Mutations in an antibody Fv against Filarioidea LAMTOR5

The target was late endosomal/lysosomal adaptor and MAPK and MTOR activator 5, from Filarioidea: MESQLEKLADEMVTKEQVKGVLCADESGLNVCSRGTLSNAAGDAAVNLLKLASNLEPSLPMSSIVIELTGIDGSALYMTKEGALTTAVHRIDRKSRDFD

The starting Fv had a heavy chain (HC) and a light chain (LC), each numbered sequentially: VH: QVQLVQSGAEVKKPGSSVKVSCKASGGTFSKHAINWVRQAPGQGLEWMGGILPIDDTTNYAQKFQGRVTITADKSTSTAYMELSSLRSEDTAVYYCARHLGKSPWYAGTIGVWGQGTTVTVSS VL: QSVLTQPPSASGTPGQRVTISCSGSSSNIVFLDVNWYQQLPGTAPKLLIYDNDERLSGVPDRFSGSKSGTSASLAISGLQSEDEADYYCAAYDFFRRASVFGGGIKLTVL

Here is the predicted structure of the unmutated complex.
Amino acid sequence: MESQLEKLADEMVTKEQVKGVLCADESGLNVCSRGTLSNAAGDAAVNLLKLASNLEPSLPMSSIVIELTGIDGSALYMTKEGALTTAVHRIDRKSRDFD
Amino acid sequence: QVQLVQSGAEVKKPGSSVKVSCKASGGTFSKHAINWVRQAPGQGLEWMGGILPIDDTTNYAQKFQGRVTITADKSTSTAYMELSSLRSEDTAVYYCARHLGKSPWYAGTIGVWGQGTTVTVSS
Amino acid sequence: QSVLTQPPSASGTPGQRVTISCSGSSSNIVFLDVNWYQQLPGTAPKLLIYDNDERLSGVPDRFSGSKSGTSASLAISGLQSEDEADYYCAAYDFFRRASVFGGGIKLTVL
Repeated sequence: MESQLEKLADEMVTKEQVKGVLCADESGLNVCSRGTLSNAAGDAAVNLLKLASNLEPSLPMSSIVIELTGIDGSALYMTKEGALTTAVHRIDRKSRDFD
Repeated sequence: QVQLVQSGAEVKKPGSSVKVSCKASGGTFSKHAINWVRQAPGQGLEWMGGILPIDDTTNYAQKFQGRVTITADKSTSTAYMELSSLRSEDTAVYYCARHLGKSPWYAGTIGVWGQGTTVTVSS
Repeated sequence: QSVLTQPPSASGTPGQRVTISCSGSSSNIVFLDVNWYQQLPGTAPKLLIYDNDERLSGVPDRFSGSKSGTSASLAISGLQSEDEADYYCAAYDFFRRASVFGGGIKLTVL
């Protein structure tokens, strides 16, 4: 499980627009991370999703996506599926290196 | 300009195997993932798996795990897909397709497609 | 069932604008990017739009892509008879570690 998530995170950050990936368990413990997202981000992502579910209790947690948009065109997406909280940091810049 | 040329049509009996080749020309081979996608008659596109030739990293759709083997030969710029234990439901057109960008990556953009190889499985 | 959901068909008349939809999830459309493919009868698929909204070189500007939340759309303005084809959305799915395609939508030009 953990080794597969690390391989997946490595795959994700090779895409130019993806700057960071993090997966955390329900306690906020970092199961894996790459790039711009640090160990501390897991706890923050879990807590943000918990708070978001309290804002609209009728929505199931699995239907909640948190998007934080930066002025610089960056975005941070957070969601929970099962026991795993996933956060992805993106910057919307186009890849132009086609062969 | 990259082109992918696939091997010719095949007719196979149930229980046998088929191996389809996909030769790339006109670009670099090893640093771009090669994907295999099939399409049964009248049906949609179904991703089967892919390979990154530079390090032979493979990734298979769960449905085909254990039946499909994807390989690459960098010296001939050719990828191969072998599907074993064929059934009539495996009758389809099989496409190879290459990512556009330099990437080790199954998350990349599938951009260049081969012409397709029809595989018919009949008893 | 396809991981990405598309309606099975759509239609329009020449000159109209048609929007083709694609519905997915956080693990594909939200976290990653959507590509769009056109498949003319008897031919291999052809990439039209990549990275949600980028047209491949040579694709007419009447084709455009967008996404919002877990949904993506391909819009075709100034519809022409040669646009009659099957259209597929596609994305990589983070948890499945797999490329996924929509079921395809048959566009008929009346």

All structures and changes in binding described here came from computation, not measurement.

The first trial, LC F31R/F94M, ranked lower than the starting design. It replaced aromatic rings in CDR-L1 and CDR-L3 with a charged arginine and a flexible methionine. Neither design could be placed reliably on the target, so no contacts explained the difference, and the start remained the incumbent.

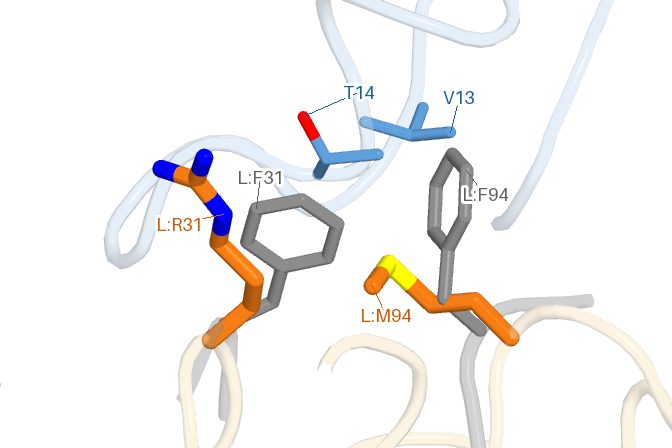
LC F31R/F94M near target V13 and T14, with the old binder laid onto the new pose, old side chains in gray, new ones in orange and target residues in blue. Each close-up shows one of several predicted models, with close polar atoms joined by dashes; the text goes by what most predictions agree on, which may be fewer bonds.

The second trial, LC F31G/F94Y, also came out behind in the prediction. This time position 31 lost its side chain altogether, while position 94 kept its ring and gained a hydroxyl. The pose was still uncertain, but together these trials suggested that at least one of the phenylalanines was useful.

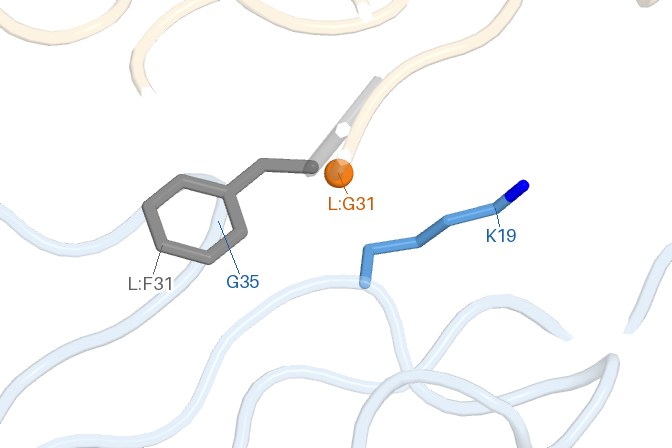
LC F31G near target K19 and G35, with the old binder laid onto the new pose.

Trial three paired HC T28Q with LC F95V and was predicted to impair binding. It lengthened a polar side chain in CDR-H1 and shrank a hydrophobic one in CDR-L3. Without a dependable pose, the cause remained open.

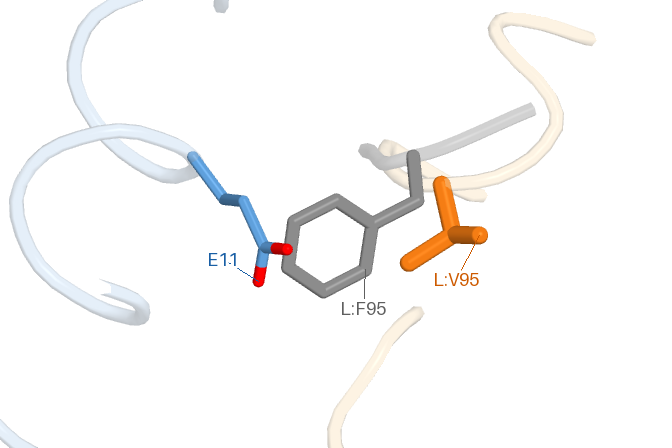
LC F95V near target E11, with the old binder laid onto the new pose.

In trial four, LC S26I was predicted to improve binding. The Fv now took up a defined position, with the new CDR-L1 isoleucine lying against target V65, in a loop, and T79, on a strand. Unlike serine, isoleucine offers a branched hydrocarbon surface to the methyl groups of valine and threonine, which plausibly helped seat the binder. This variant became the incumbent.

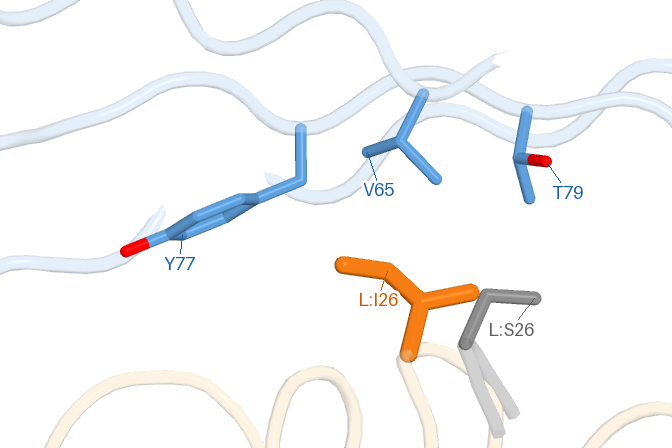
LC S26I with target V65, Y77 and T79.

Trial five, HC A107M with LC D33E, ranked far lower. In the incumbent, HC A107 of CDR-H3 rested against target E11 and hydrogen-bonded to it through its backbone. LC D33 of CDR-L1 formed salt bridges with target K15 and R90 and a hydrogen bond with Q17. The variant had no reliable pose. Both mutations lengthened a side chain without changing its charge, so a poorer fit at either site was a possible cause.

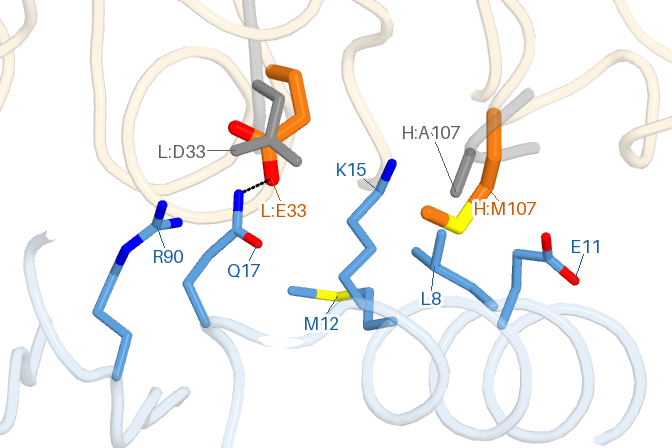
HC A107M and LC D33E with target L8, E11, M12, K15, Q17 and R90.

The sixth trial, LC D51P/F95R, was predicted to bind much more weakly. LC D51 in CDR-L2 had made a salt bridge with target K15, and LC F95 had covered target T79, E81 and T86 on the strands. Proline removed the acid and constrained the backbone, while arginine put a flexible, charged chain in place of the ring. The placement became uncertain, and either mutation could have been responsible.

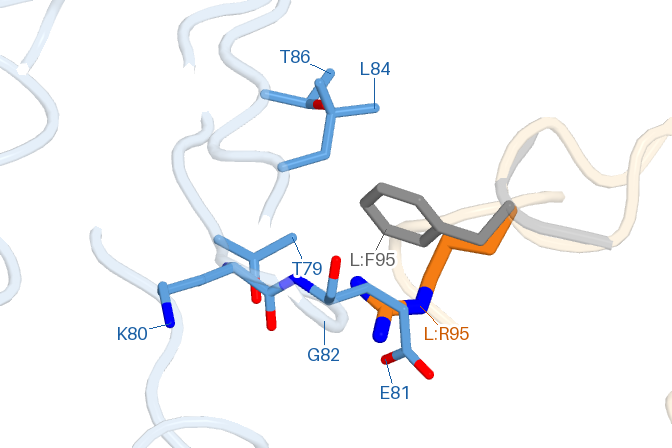
LC F95R near target T79, E81 and T86, with the variant laid onto the earlier design's pose.

Trial seven, HC W105G/Y106F, came out ahead in the prediction. In CDR-H3, the tryptophan had only grazed target E11, whereas the glycine made a backbone hydrogen bond to it. The tyrosine had lain against target Q4, K7 and L8 on the helix; phenylalanine gave up that packing but kept the backbone bond to E11. Elsewhere, LC F94 gained contact with target V21. A less bulky, more flexible loop may have presented its backbone better to the glutamate, though neither mutation was tested alone. Both were carried forward.

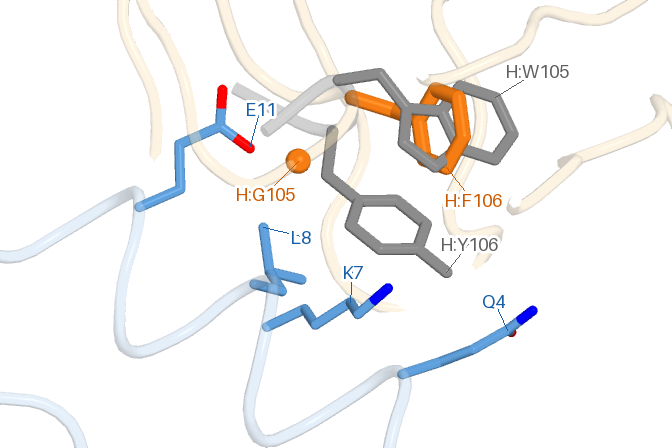
HC W105G/Y106F with target Q4, K7, L8 and E11.

In trial eight, LC F95Y ranked lower than the new incumbent. The tyrosine hydrogen-bonded to target T86 and still touched E81, but lost the phenylalanine's packing against T79 and T86. Farther away, HC G105 lost its bond to target E11, and LC Y92 left target L8. HC P104 shifted from target E11 to T14, while HC F106 met target E11 and LC L32 met target K15. Accommodating the hydroxyl apparently rearranged the interface at a cost that the new contacts did not repay.

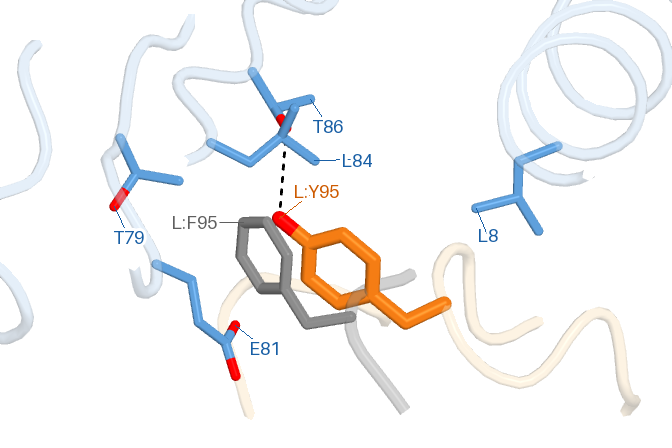
LC F95Y with target L8, T79, E81, L84 and T86.

Weaker binding was predicted for trial nine, HC D55G/H99Y. Glycine removed a salt bridge between CDR-H2 and target K7 and put nothing in its place. HC position 99, in CDR-H3, had no consistent contact as either residue, yet HC P104 and G105 both lost their hold on target E11. The missing charge pair could have mattered, as could an indirect reshaping of CDR-H3.

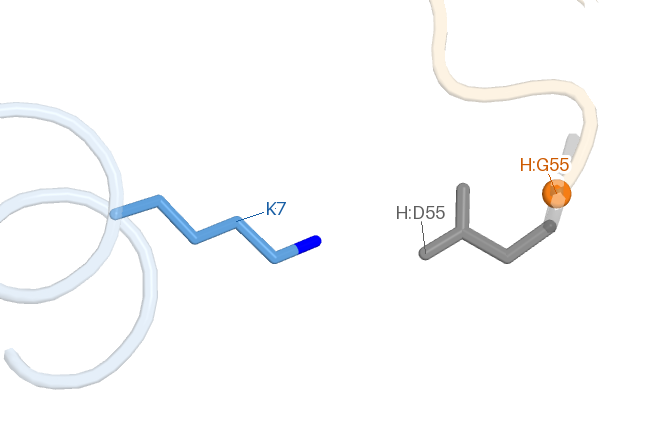
HC D55G with target K7.

Trial ten, LC L32I/F95Y, came out far behind in the prediction. LC L32 had leaned on target M12, and LC F95 on target T79, E81 and T86; now the complex was poorly defined. Because F95Y alone had cost less against the same incumbent, L32I seemed to add to the damage, at least in this pairing. Isoleucine branches closer to the backbone than leucine and may have fitted CDR-L1 less comfortably.

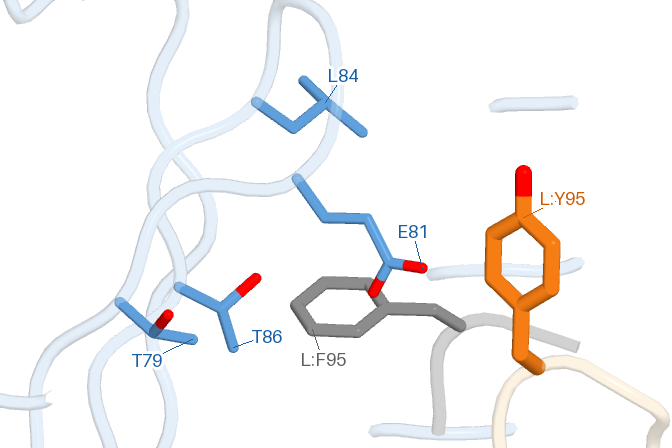
LC F95Y with target T79, E81, L84 and T86.

Trial eleven, HC K102R/A107H, was predicted to impair binding severely. HC position 102 merely exchanged a glancing contact with target D99 for one with D97. The histidine kept alanine's contacts with target E11, added hydrogen bonds to the E11 backbone and to T14, and reached K15. Meanwhile, HC G105 lost its bond to target E11. The larger residue may have strained the loop, but the contacts did not explain so large a drop.

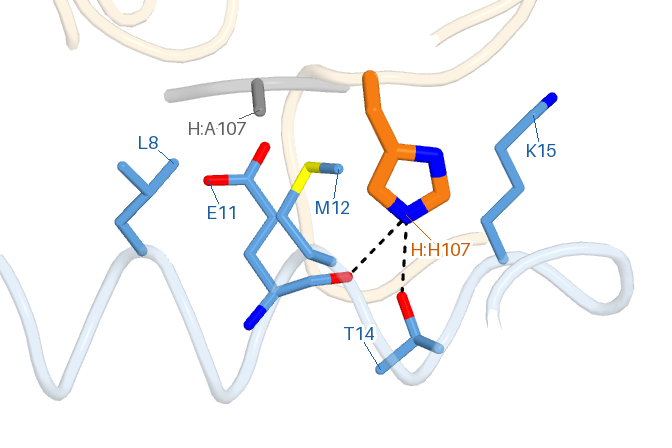
HC A107H with target L8, E11, M12, T14 and K15.

Trial twelve combined HC P104A with LC D53Y and ranked higher. The alanine sat against target E11, as the proline had. In CDR-L2, the aspartate had made no lasting contact, whereas the tyrosine rested on target D92 in a loop. LC D33 also picked up a hydrogen bond to target Q17, and LC D51 gained packing against target K15. A neutral ring plausibly suited the neighborhood of an acid better than another acid did, although releasing the proline's constraint may also have helped. Both mutations joined the incumbent.

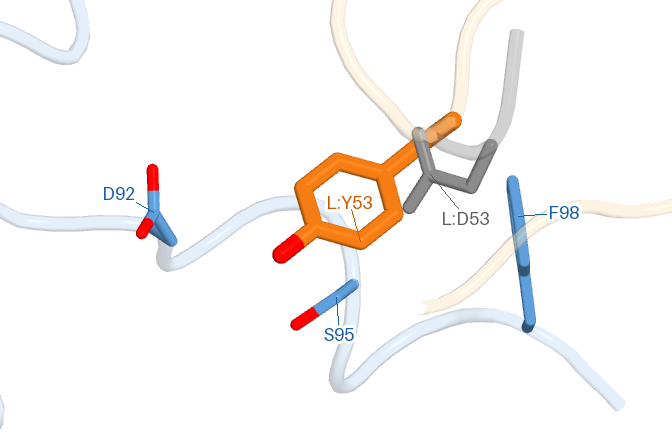
LC D53Y with target D92, S95 and F98.

With HC A107R and LC F31Y, trial thirteen was predicted to bind far more weakly. LC F31 had nestled against target Y77, T79, T86 and V88, with its backbone bonded to R90, and HC A107 had sat against target E11. The variant could not be positioned with confidence. A hydroxyl may have been unwelcome among those strand residues, or arginine too large beside the helix, despite its charge being opposite to the glutamate's.

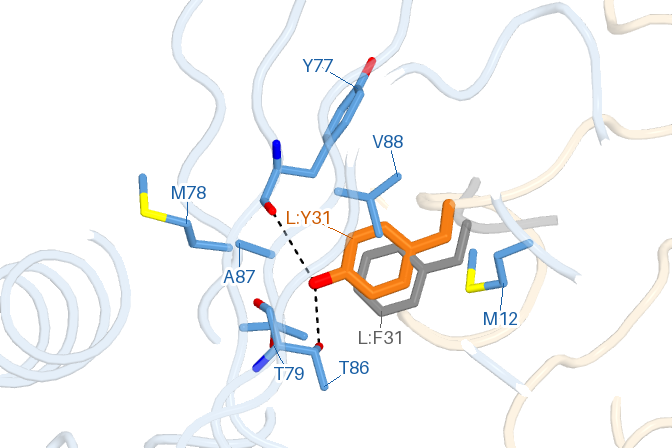
LC F31Y with target M12, Y77, T79, T86 and V88.

Trial fourteen, HC G105E with LC D33Q, fell far behind in the prediction. HC G105 had bonded through its backbone to target E11, so a glutamate there risked both crowding and repulsion. LC D33 had engaged target Q17 and formed a salt bridge with R90, though it also lay near the acidic D92. Neutral glutamine would have eased that repulsion but sacrificed the bridge. No trustworthy pose emerged to separate these explanations.

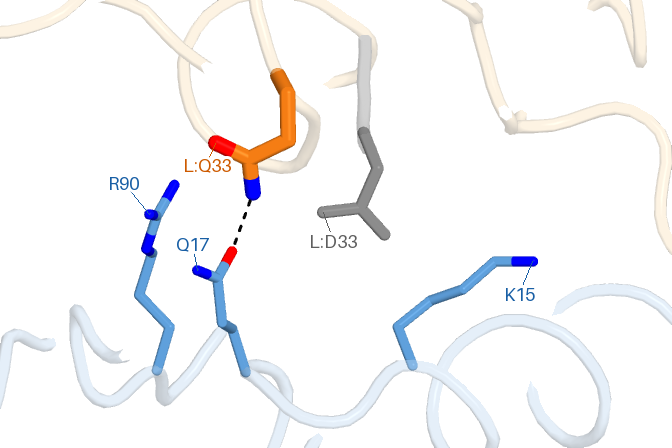
LC D33Q with target K15, Q17 and R90.

Trial fifteen, LC Y53D/F95I, ranked much lower. It restored an acid where tyrosine had touched target D92, and replaced the flat ring over target T79, E81 and T86 with a smaller, branched side chain. The pose again became uncertain. Losing either aromatic contact could have contributed, and the incumbent stood.

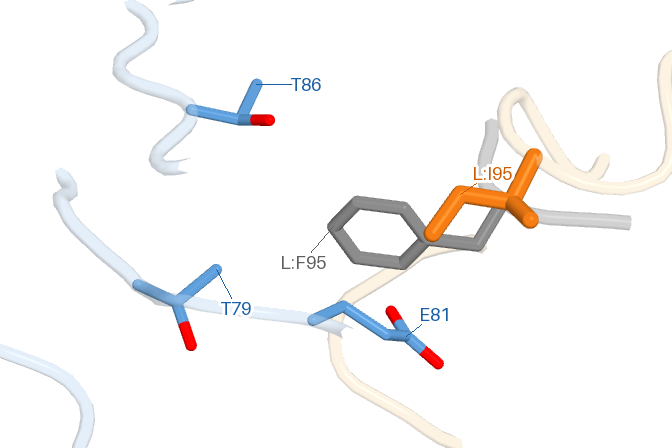
LC F95I with target T79, E81 and T86.

The best design overall was therefore the one from trial twelve, carrying HC P104A/W105G/Y106F and LC S26I/D53Y. It was predicted to bind far more tightly than the start, through a confidently modelled interface.

Its sequence was: VH: QVQLVQSGAEVKKPGSSVKVSCKASGGTFSKHAINWVRQAPGQGLEWMGGILPIDDTTNYAQKFQGRVTITADKSTSTAYMELSSLRSEDTAVYYCARHLGKSAGFAGTIGVWGQGTTVTVSS VL: QSVLTQPPSASGTPGQRVTISCSGSISNIVFLDVNWYQQLPGTAPKLLIYDNYERLSGVPDRFSGSKSGTSASLAISGLQSEDEADYYCAAYDFFRRASVFGGGIKLTVL

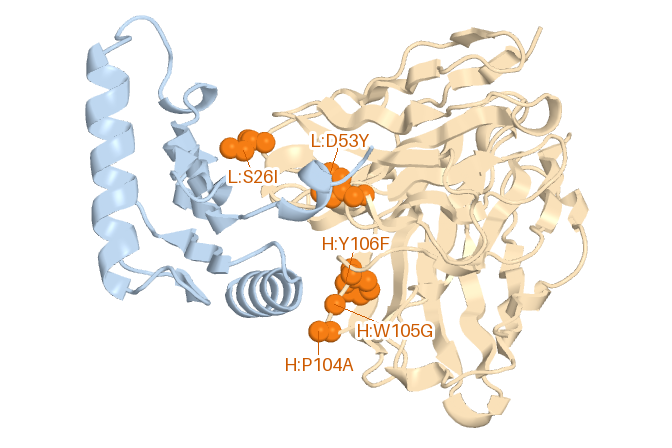
The whole final complex, with the target in pale blue, the binder in pale orange and side chains that differ from the start as orange spheres.

So what did this target want from a binder? On its strands, the predictions favored a hydrophobic surface from the light chain. That meant isoleucine at LC 26, the only mutation to rank higher on its own, and phenylalanines at LC 31 and 95, all gathered around target T79, with LC V30 against target Y77. LC L32, Y92 and F94 extended that surface to target L5, L8 and M12 on the helix.

Around target E11, the predictions favored backbone hydrogen bonds from HC 105 to 107, in a loop with small residues at 104, 105 and 107. They also favored keeping aspartates at LC 33 and 51, facing target R90 and K15, and a design with a neutral aromatic at LC 53 beside target D92.

The changes to avoid, by these predictions, were bulk at HC 107, an acid at HC 105, loss of the salt-bridging aspartates and replacement of the phenylalanines at LC 31, 94 and 95. Most of that evidence came from paired mutations, so it was firmest at LC 95, where even an added hydroxyl ranked lower.